The target is a NIPSNAP family protein from a Chloroflexota bacterium.

Target sequence: MIYEMRVYICAPGRIAALHNRFRTTTTRKFREHGVKVIGYWTDKYGESNRLTYIVQWKDEAERTAKWGAFGSDPEWLAARAASEAPENGGPIVANVINTLMTPTDYSELQ

Starting minibinder sequence: SDDDEELEKEVEKRLRKMLREVKRAFKKNPKSFEKMQLLTMFKHNGKNWVLVLFVKYNPKTDKFKFEVVFMEYDPNKPY

Folding the sequences together gives this model.
């Protein structure tokens, strides 16, 4: 398996809107498109404006296909647009850090 | 720049089409019209764009509210 760590860095004051979008839309769309998330985390110590989650992929081909399908899903794009509309507070995410990872031989997840 | 002008023209064209769709939908059933959401996606110079029009109608004031969101998206780097 390969794993993708995604760190969302929110604009000031916008982390709650990101959580709301994940609760109401993003996690459902992940399930619909077969995007398997290991977990979602916020910093206990560190930065207050970050969301971290890890996706499990069989290989890069699965990653490319499923990200392509999710990332171009009109329902999800509409939800992203709504969450970032000027009336709803504007842009939420300042940056997303992607790290594509392979497990070490001592990891329980392989 | 010339690319920015071409992109603006494409956006205007798509917005005009969306506004015509809103007019038709409202005219068809004005008593039940409350809100409408229209979305179009297109490529321009190798980039993917999404344009969304949010429409709300208040029958008590006979007023529409429009909100337009125009954003780039990358299917391979979802946000």
């Amino acid at each position: 398996m390969i794993y993708e760590m995604r760190v969302y860095i929110c604009a000031p004051g916008r982390i709650a809107a990101l959580h709301n979008r994940f609760r109401t839309t993003t996690t459902r769309k992940f399930r619909e498109h077969g995007v398997k998330v290991i977990g979602y985390w916020t910093d206990k110590y560190g930065e207050s404006n970050r969301l971290t989650y890890i996706v499990q992929w069989k290989d890069e081909a699965e990653r490319t296909a499923k990200w392509g399908a999710f990332g171009s899903d009109p329902e999800w794009l509409a939800a992203r647009a709504a969450s970032e509309a000027p009336e709803n507070g504007g842009p939420i995410v300042a940056n997303v850090i992607n790290t594509l990872m392979t497990p070490t031989d001592y990891s329980e997840l392989q | 720049s010339d690319d920015d002008e071409e992109l603006e023209k494409e956006v205007e064209k798509r917005l005009r089409k969306m506004l015509r769709e809103v007019k038709r939908a409202f005219k068809k059933n004005p008593k039940s019209f409350e809100k409408m959401q229209l979305l179009t996606m297109f490529k321009h110079n190798g980039k993917n764009w999404v344009l969304v029009l949010f429409v709300k109608y208040n029958p008590k004031t006979d007023k529409f509210k429009f909100e337009v969101v125009f954003m780039e998206y990358d299917p391979n780097k979802p946000y």

All structures and binding effects described here are computed predictions, and none has been measured.

## Design 1: V11→A

With V11→A, the predicted interface is about as good as that of the parent, meaning the best design so far, here the starting sequence. Position 11 lies in the binder's first helix, where neither valine nor alanine makes lasting contact with the target. The swap is not kept.

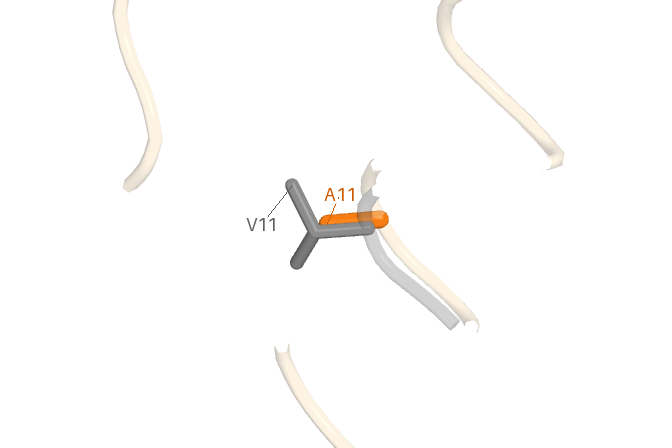
V11→A, with the old side chain gray and the new one orange; target residues, blue in close-ups, are too distant to appear. Each close-up shows one of several predicted models, with close polar atoms joined by dashes; the discussion ignores those that don't recur across predictions.

## Design 2: L39→Y and P78→V

According to the prediction, the variant with L39→Y and P78→V binds far worse than the parent. L39, in the binder's first strand, rests against target P74, L77 and A78. In the binder's tail loop, P78 nestles against target R6, W67 and F70, and its backbone hydrogen-bonds to R6. The variant cannot be placed reliably on the target, so its contacts are unknown and neither swap can be singled out. Both are dropped.

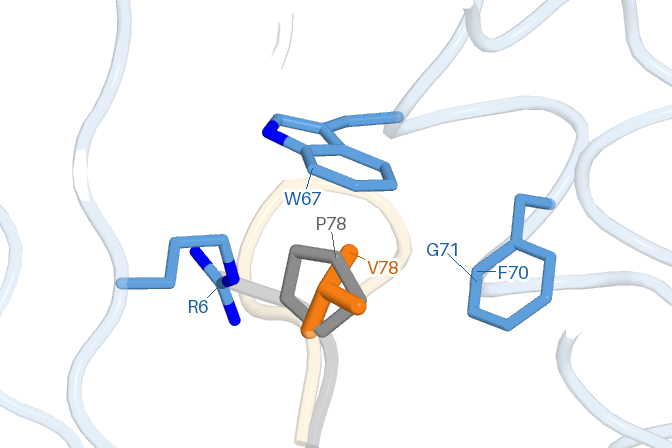
P78→V beside target R6, W67, F70 and G71.

## Design 3: Y79→R

Following Y79→R, predicted affinity rises above the parent's. At the binder's last position, tyrosine lies against target R80 and V93 and makes a backbone hydrogen bond to Y8. Arginine instead bonds through its backbone to target R21, and through its side chain to the backbone of V93 and A94. A flexible hydrogen-bond donor seems to suit this spot better than the ring. This design becomes the parent.

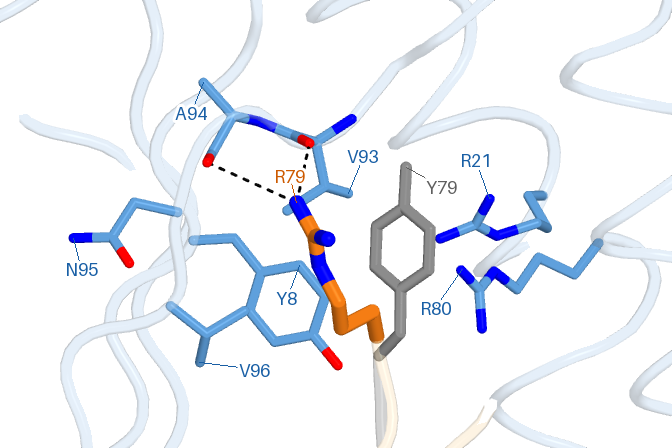
Y79→R among target residues including Y8, R21, R80, V93 and A94.

## Design 4: V52→L

If you make V52→L, predicted binding drops sharply. V52, in the binder's second strand, sits against target A81. Leucine also reaches target A78, but binder V69 loses its contact with A81. The longer side chain may crowd a close fit between sheet and helix, so gaining a contact need not help. Valine stays.

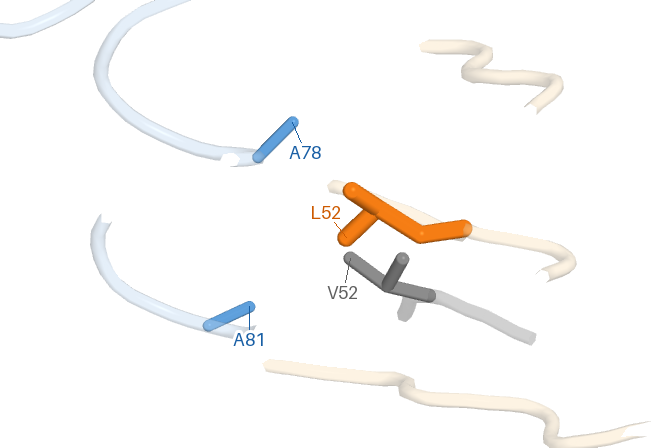
V52→L facing target A78 and A81.

## Design 5: V69→T and E72→D

Together, V69→T and E72→D weaken predicted binding. Both lie in the binder's third strand. Valine meets target A81 and A85, whereas threonine keeps only A81, and binder E67 loses its hydrogen bond to the backbone of target E87. In return, binder D72 gains a backbone hydrogen bond to target R80, and binder P78 reaches target W76. A hydroxyl may sit poorly on this alanine patch, though the swaps are not separated. Neither is kept.

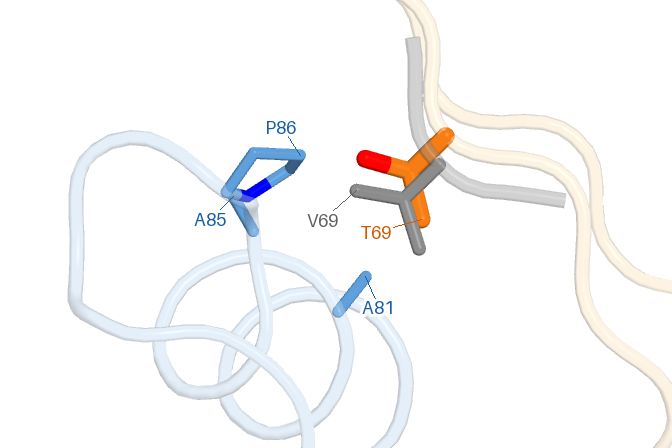
V69→T near target A81, A85 and P86.

## Design 6: Q37→T

The modelled interface for Q37→T is roughly equal to the parent's. In the binder's first strand, glutamine only grazes target A78, and threonine has no lasting contact, so there seems little to lose. Binder E67 picks up a contact with target P86, to no evident benefit. The parent stands.

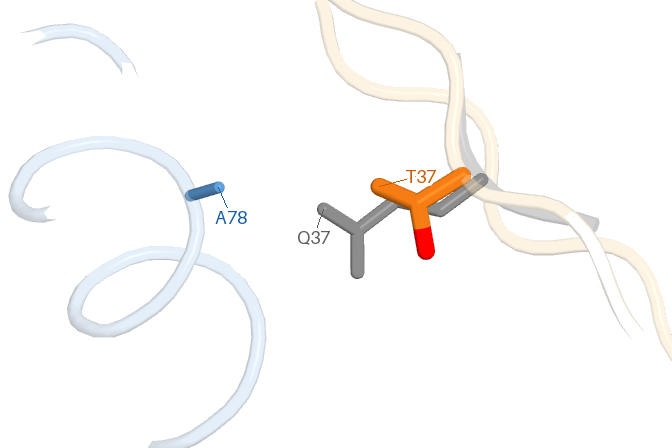
Q37→T beside target A78.

## Design 7: Q37→N and E67→P

The variant carrying Q37→N and E67→P is predicted to bind worse than the parent. Asparagine, like glutamine, just brushes target A78. E67, in the binder's third strand, hydrogen-bonds to the backbone of target E87, although this brings two negative charges close. Proline still touches E87 and removes the repulsion, but gives up the bond. Lacking a backbone NH, it may also disturb the strand. Binder E72 gains a backbone hydrogen bond to target R80, which apparently does not compensate. Both swaps are dropped.

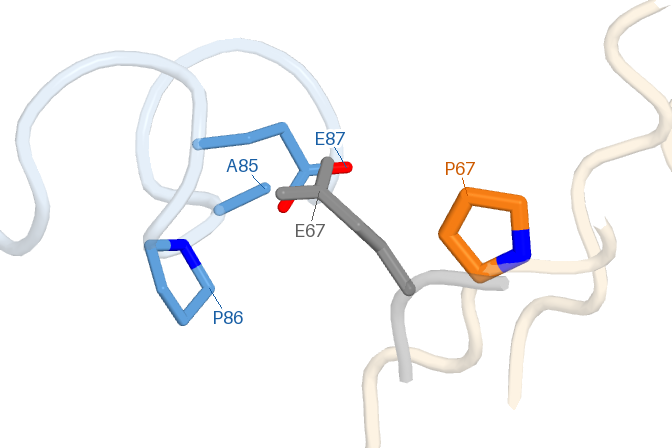
E67→P next to target A85, P86 and E87.

## Design 8: E67→T and K77→N

After E67→T and K77→N, computed affinity increases over the parent's. Threonine, which suits strands well, hydrogen-bonds to target E87 without presenting a like charge. In the binder's tail, lysine only skims target R6, another positive residue, while neutral asparagine hydrogen-bonds to it. Elsewhere, binder E72 gains a backbone bond to target R80, and binder K56 loses its salt bridge with target E87.

Each swap replaces a like charge with a neutral hydrogen-bond partner, so either or both could explain the gain. Both pass into the new parent.

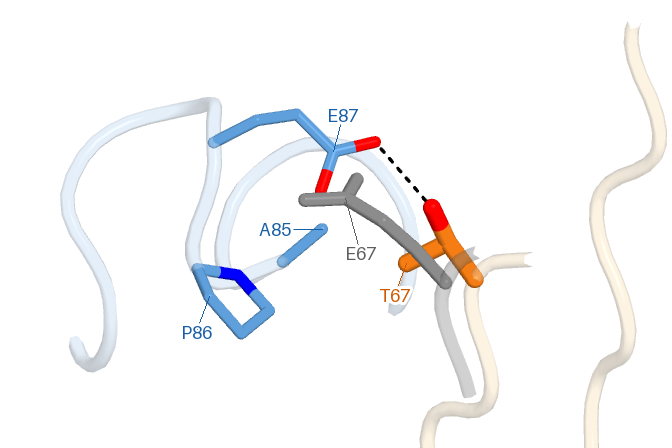
E67→T next to target A85, P86 and E87.

## Design 9: E5→K

Make E5→K, and predicted binding stays about where it is. Neither side chain at this position in the binder's first helix engages the target steadily, which probably explains why even a charge reversal matters so little. E5 stays.

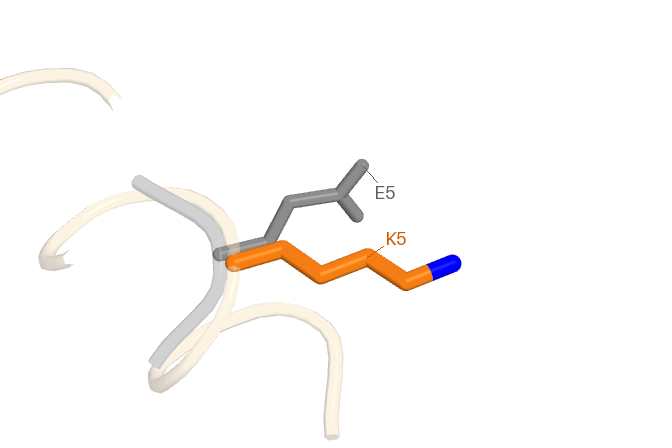
E5→K, with no target residue near enough to draw.

## Design 10: Q37→T on the current parent

Q37→T has essentially no effect on predicted binding in this parent either. Once more a glancing touch on target A78 disappears, suggesting that it contributes little. The swap is not kept.

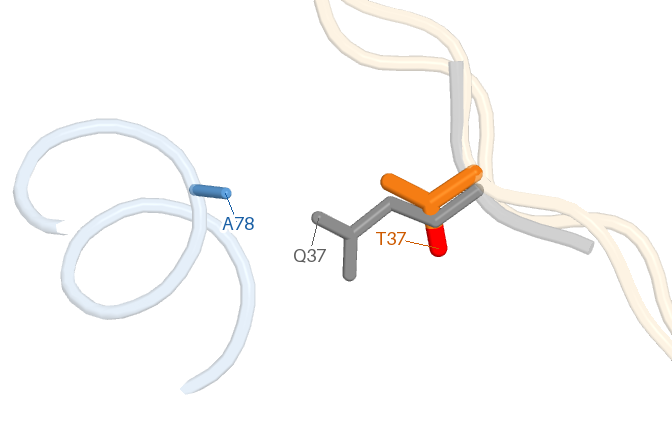
Q37→T with target A78.

## Design 11: F54→Y and Y73→V

With F54→Y and Y73→V, the predicted interface is far poorer than the parent's. F54, in the binder's second strand, covers target A81 and A82. Tyrosine hydrogen-bonds to the backbone of target A78 and A82 but no longer covers A81. In the binder's tail, Y73 leans on target S72 and L77, while the smaller valine scarcely reaches L77 and R80.

Binder V50 gains contact with target L77, but binder L39 and P75 lose target P74 and G68, respectively. The new hydrogen bonds seem unable to repay the disturbed packing, whichever swap causes it. Neither is kept.

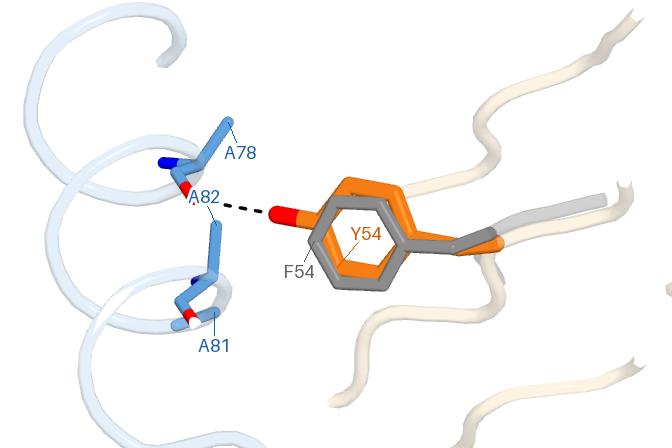
F54→Y over target A78, A81 and A82.

## Design 12: M71→Y

By the prediction, the M71→Y variant binds much as the parent does. Methionine, in the binder's third strand, lies against target R80 and A81. Tyrosine keeps both, touches target L77 and hydrogen-bonds to its backbone, but binder E72 loses its backbone bond to target R80. The gains and loss may cancel. Methionine stays.

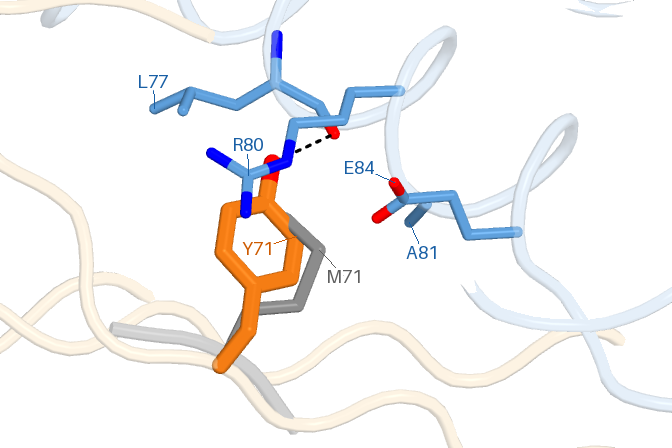
M71→Y with target L77, R80, A81 and E84.

## Design 13: L39→F and Y73→F

Following L39→F and Y73→F, expected affinity falls far below the parent's. Binder F73 preserves tyrosine's contacts with target S72 and L77. Binder F39, however, only grazes target P74, where leucine fits against P74, L77 and A78, and binder M41 loses target S72. The contacts point toward position 39, where a rigid ring may fit poorly, but this pair alone cannot establish that. Both swaps are dropped.

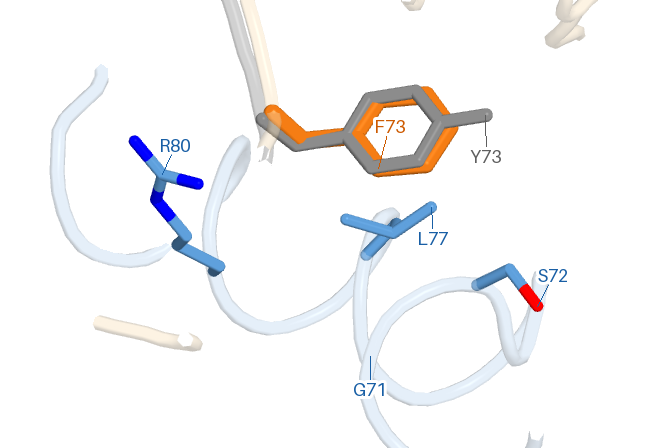
Y73→F near target G71, S72, L77 and R80.

## Design 14: N76→L and R79→Q

If you make N76→L and R79→Q, predicted binding goes up. Both sit in the binder's tail. Leucine retains asparagine's backbone hydrogen bond to target R63 and adds packing against T64. Glutamine retains the parent's backbone bond to target R21 and contact with V93. It adds a backbone bond to target Y8, and both touches and hydrogen-bonds to target R80.

The extra nonpolar contact could help, as could a neutral amide beside the target's arginine, but the pair does not tell us which. This design becomes the parent.

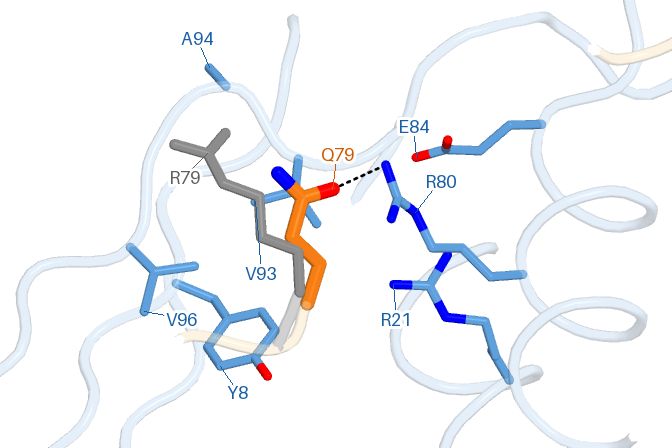
R79→Q among target residues including Y8, R21, R80 and V93.

## Design 15: Y73→F

On its own, Y73→F leaves predicted binding about unchanged. The ring still meets target S72 and L77 and adds G71, while binder M41 loses target S72. The hydroxyl therefore looks dispensable. Although the parent differs, this strengthens the case that L39→F causes the loss in design 13. Tyrosine stays.

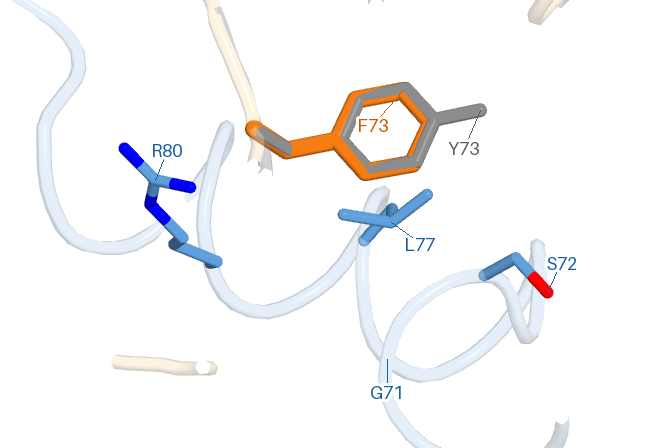
Y73→F with target G71, S72, L77 and R80.

## Design 16: L39→E and Q79→M

The computed interface for L39→E with Q79→M is far worse than the parent's. Glutamate reduces leucine's packing to a faint touch on target P74. Methionine lies against target V93 and V96 and keeps the backbone bond to R21, but loses the bonds to Y8 and R80. Binder Y73 gains target G71, while binder M41 loses target S72 and binder E72 loses its bond to target R80. Both the nonpolar patch and the tail's polar network appear to suffer. Neither swap is kept.

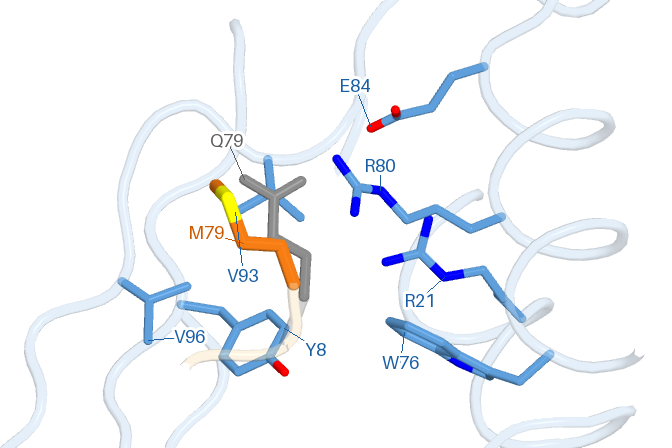
Q79→M among target residues including Y8, R21, R80, V93 and V96.

## Design 17: L39→E

The variant with L39→E alone is predicted to bind worse than the parent. Glutamate only brushes target P74 and A78, and binder M41 again loses target S72. A carboxylate is probably a poor match for this nonpolar surface. The loss is smaller than in design 16, suggesting that Q79→M does additional harm there. Leucine stays.

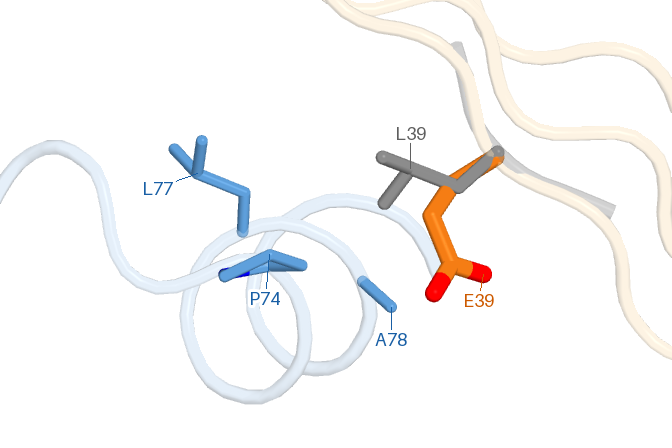
L39→E facing target P74, L77 and A78.

## Design 18: Y73→F and Q79→R

After Y73→F and Q79→R, predicted affinity is roughly maintained. Binder F73 again adds target G71 as binder M41 loses target S72. Arginine keeps the backbone bond to target R21 and bonds to the backbone of A94, giving up glutamine's contacts with Y8, R80 and V93.

Since Y73→F alone changes little, arginine and glutamine seem comparable here. That hints at a role for N76→L in design 14, although it is never tested alone. The parent stands.

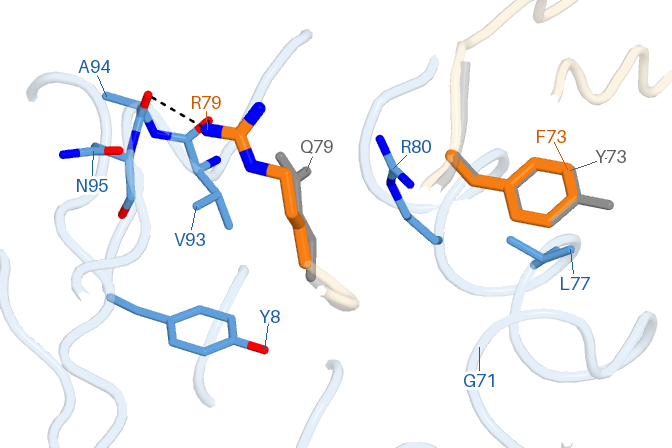
Q79→R and Y73→F with target residues including Y8, G71, L77, R80, V93 and A94.

## What this target wants from a binder

The best design overall is design 14. It differs from the start by E67→T, N76→L, K77→N and Y79→Q, and is predicted to bind far better, with a confidently modelled interface.

Final sequence: SDDDEELEKEVEKRLRKMLREVKRAFKKNPKSFEKMQLLTMFKHNGKNWVLVLFVKYNPKTDKFKFTVVFMEYDPLNPQ

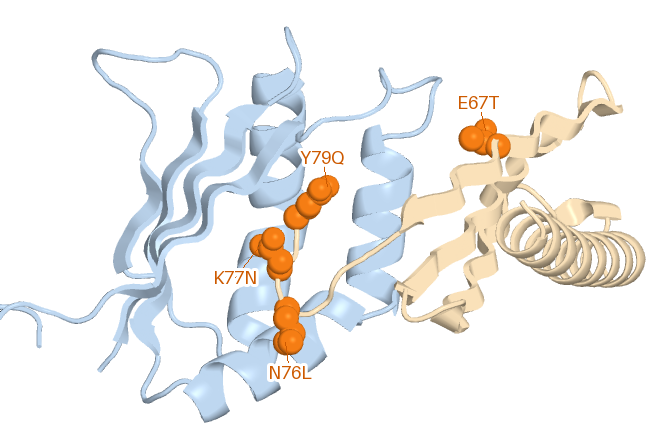
The whole final complex, with the target pale blue, the binder pale orange and side chains that differ from the start as orange spheres.

The predictions favor a closely fitted, nonpolar binder face against the target's stretch from S72 to A85. Binder L39, M41, V52, F54, V69, M71 and Y73 supply it. Leucine is preferred at 39 and compact valine at 52, while 71 accepts methionine or tyrosine and 73 accepts tyrosine or phenylalanine.

Around that face, the predictions favor neutral hydrogen-bond partners for charged target residues: binder T67 for target E87 and binder N77 for target R6, supported only as a pair. In the tail, binder L76 packs against target T64, and binder P78 against target R6, W67 and F70, while the backbone bonds to target R6, Y8, R21 and R63. Binder position 79 seems best served by a flexible polar side chain, either glutamine or arginine.

The clearest things to avoid in the binder are a negative charge at 39 and the longer leucine at 52. Paired swaps also argue, less directly, against aromatic rings at 39, hydroxyls at 54 and 69, proline at 67, valine at 73 or 78, and methionine at 79. The single swaps at 5, 11 and 37, which have little or no target contact, leave predicted binding about the same.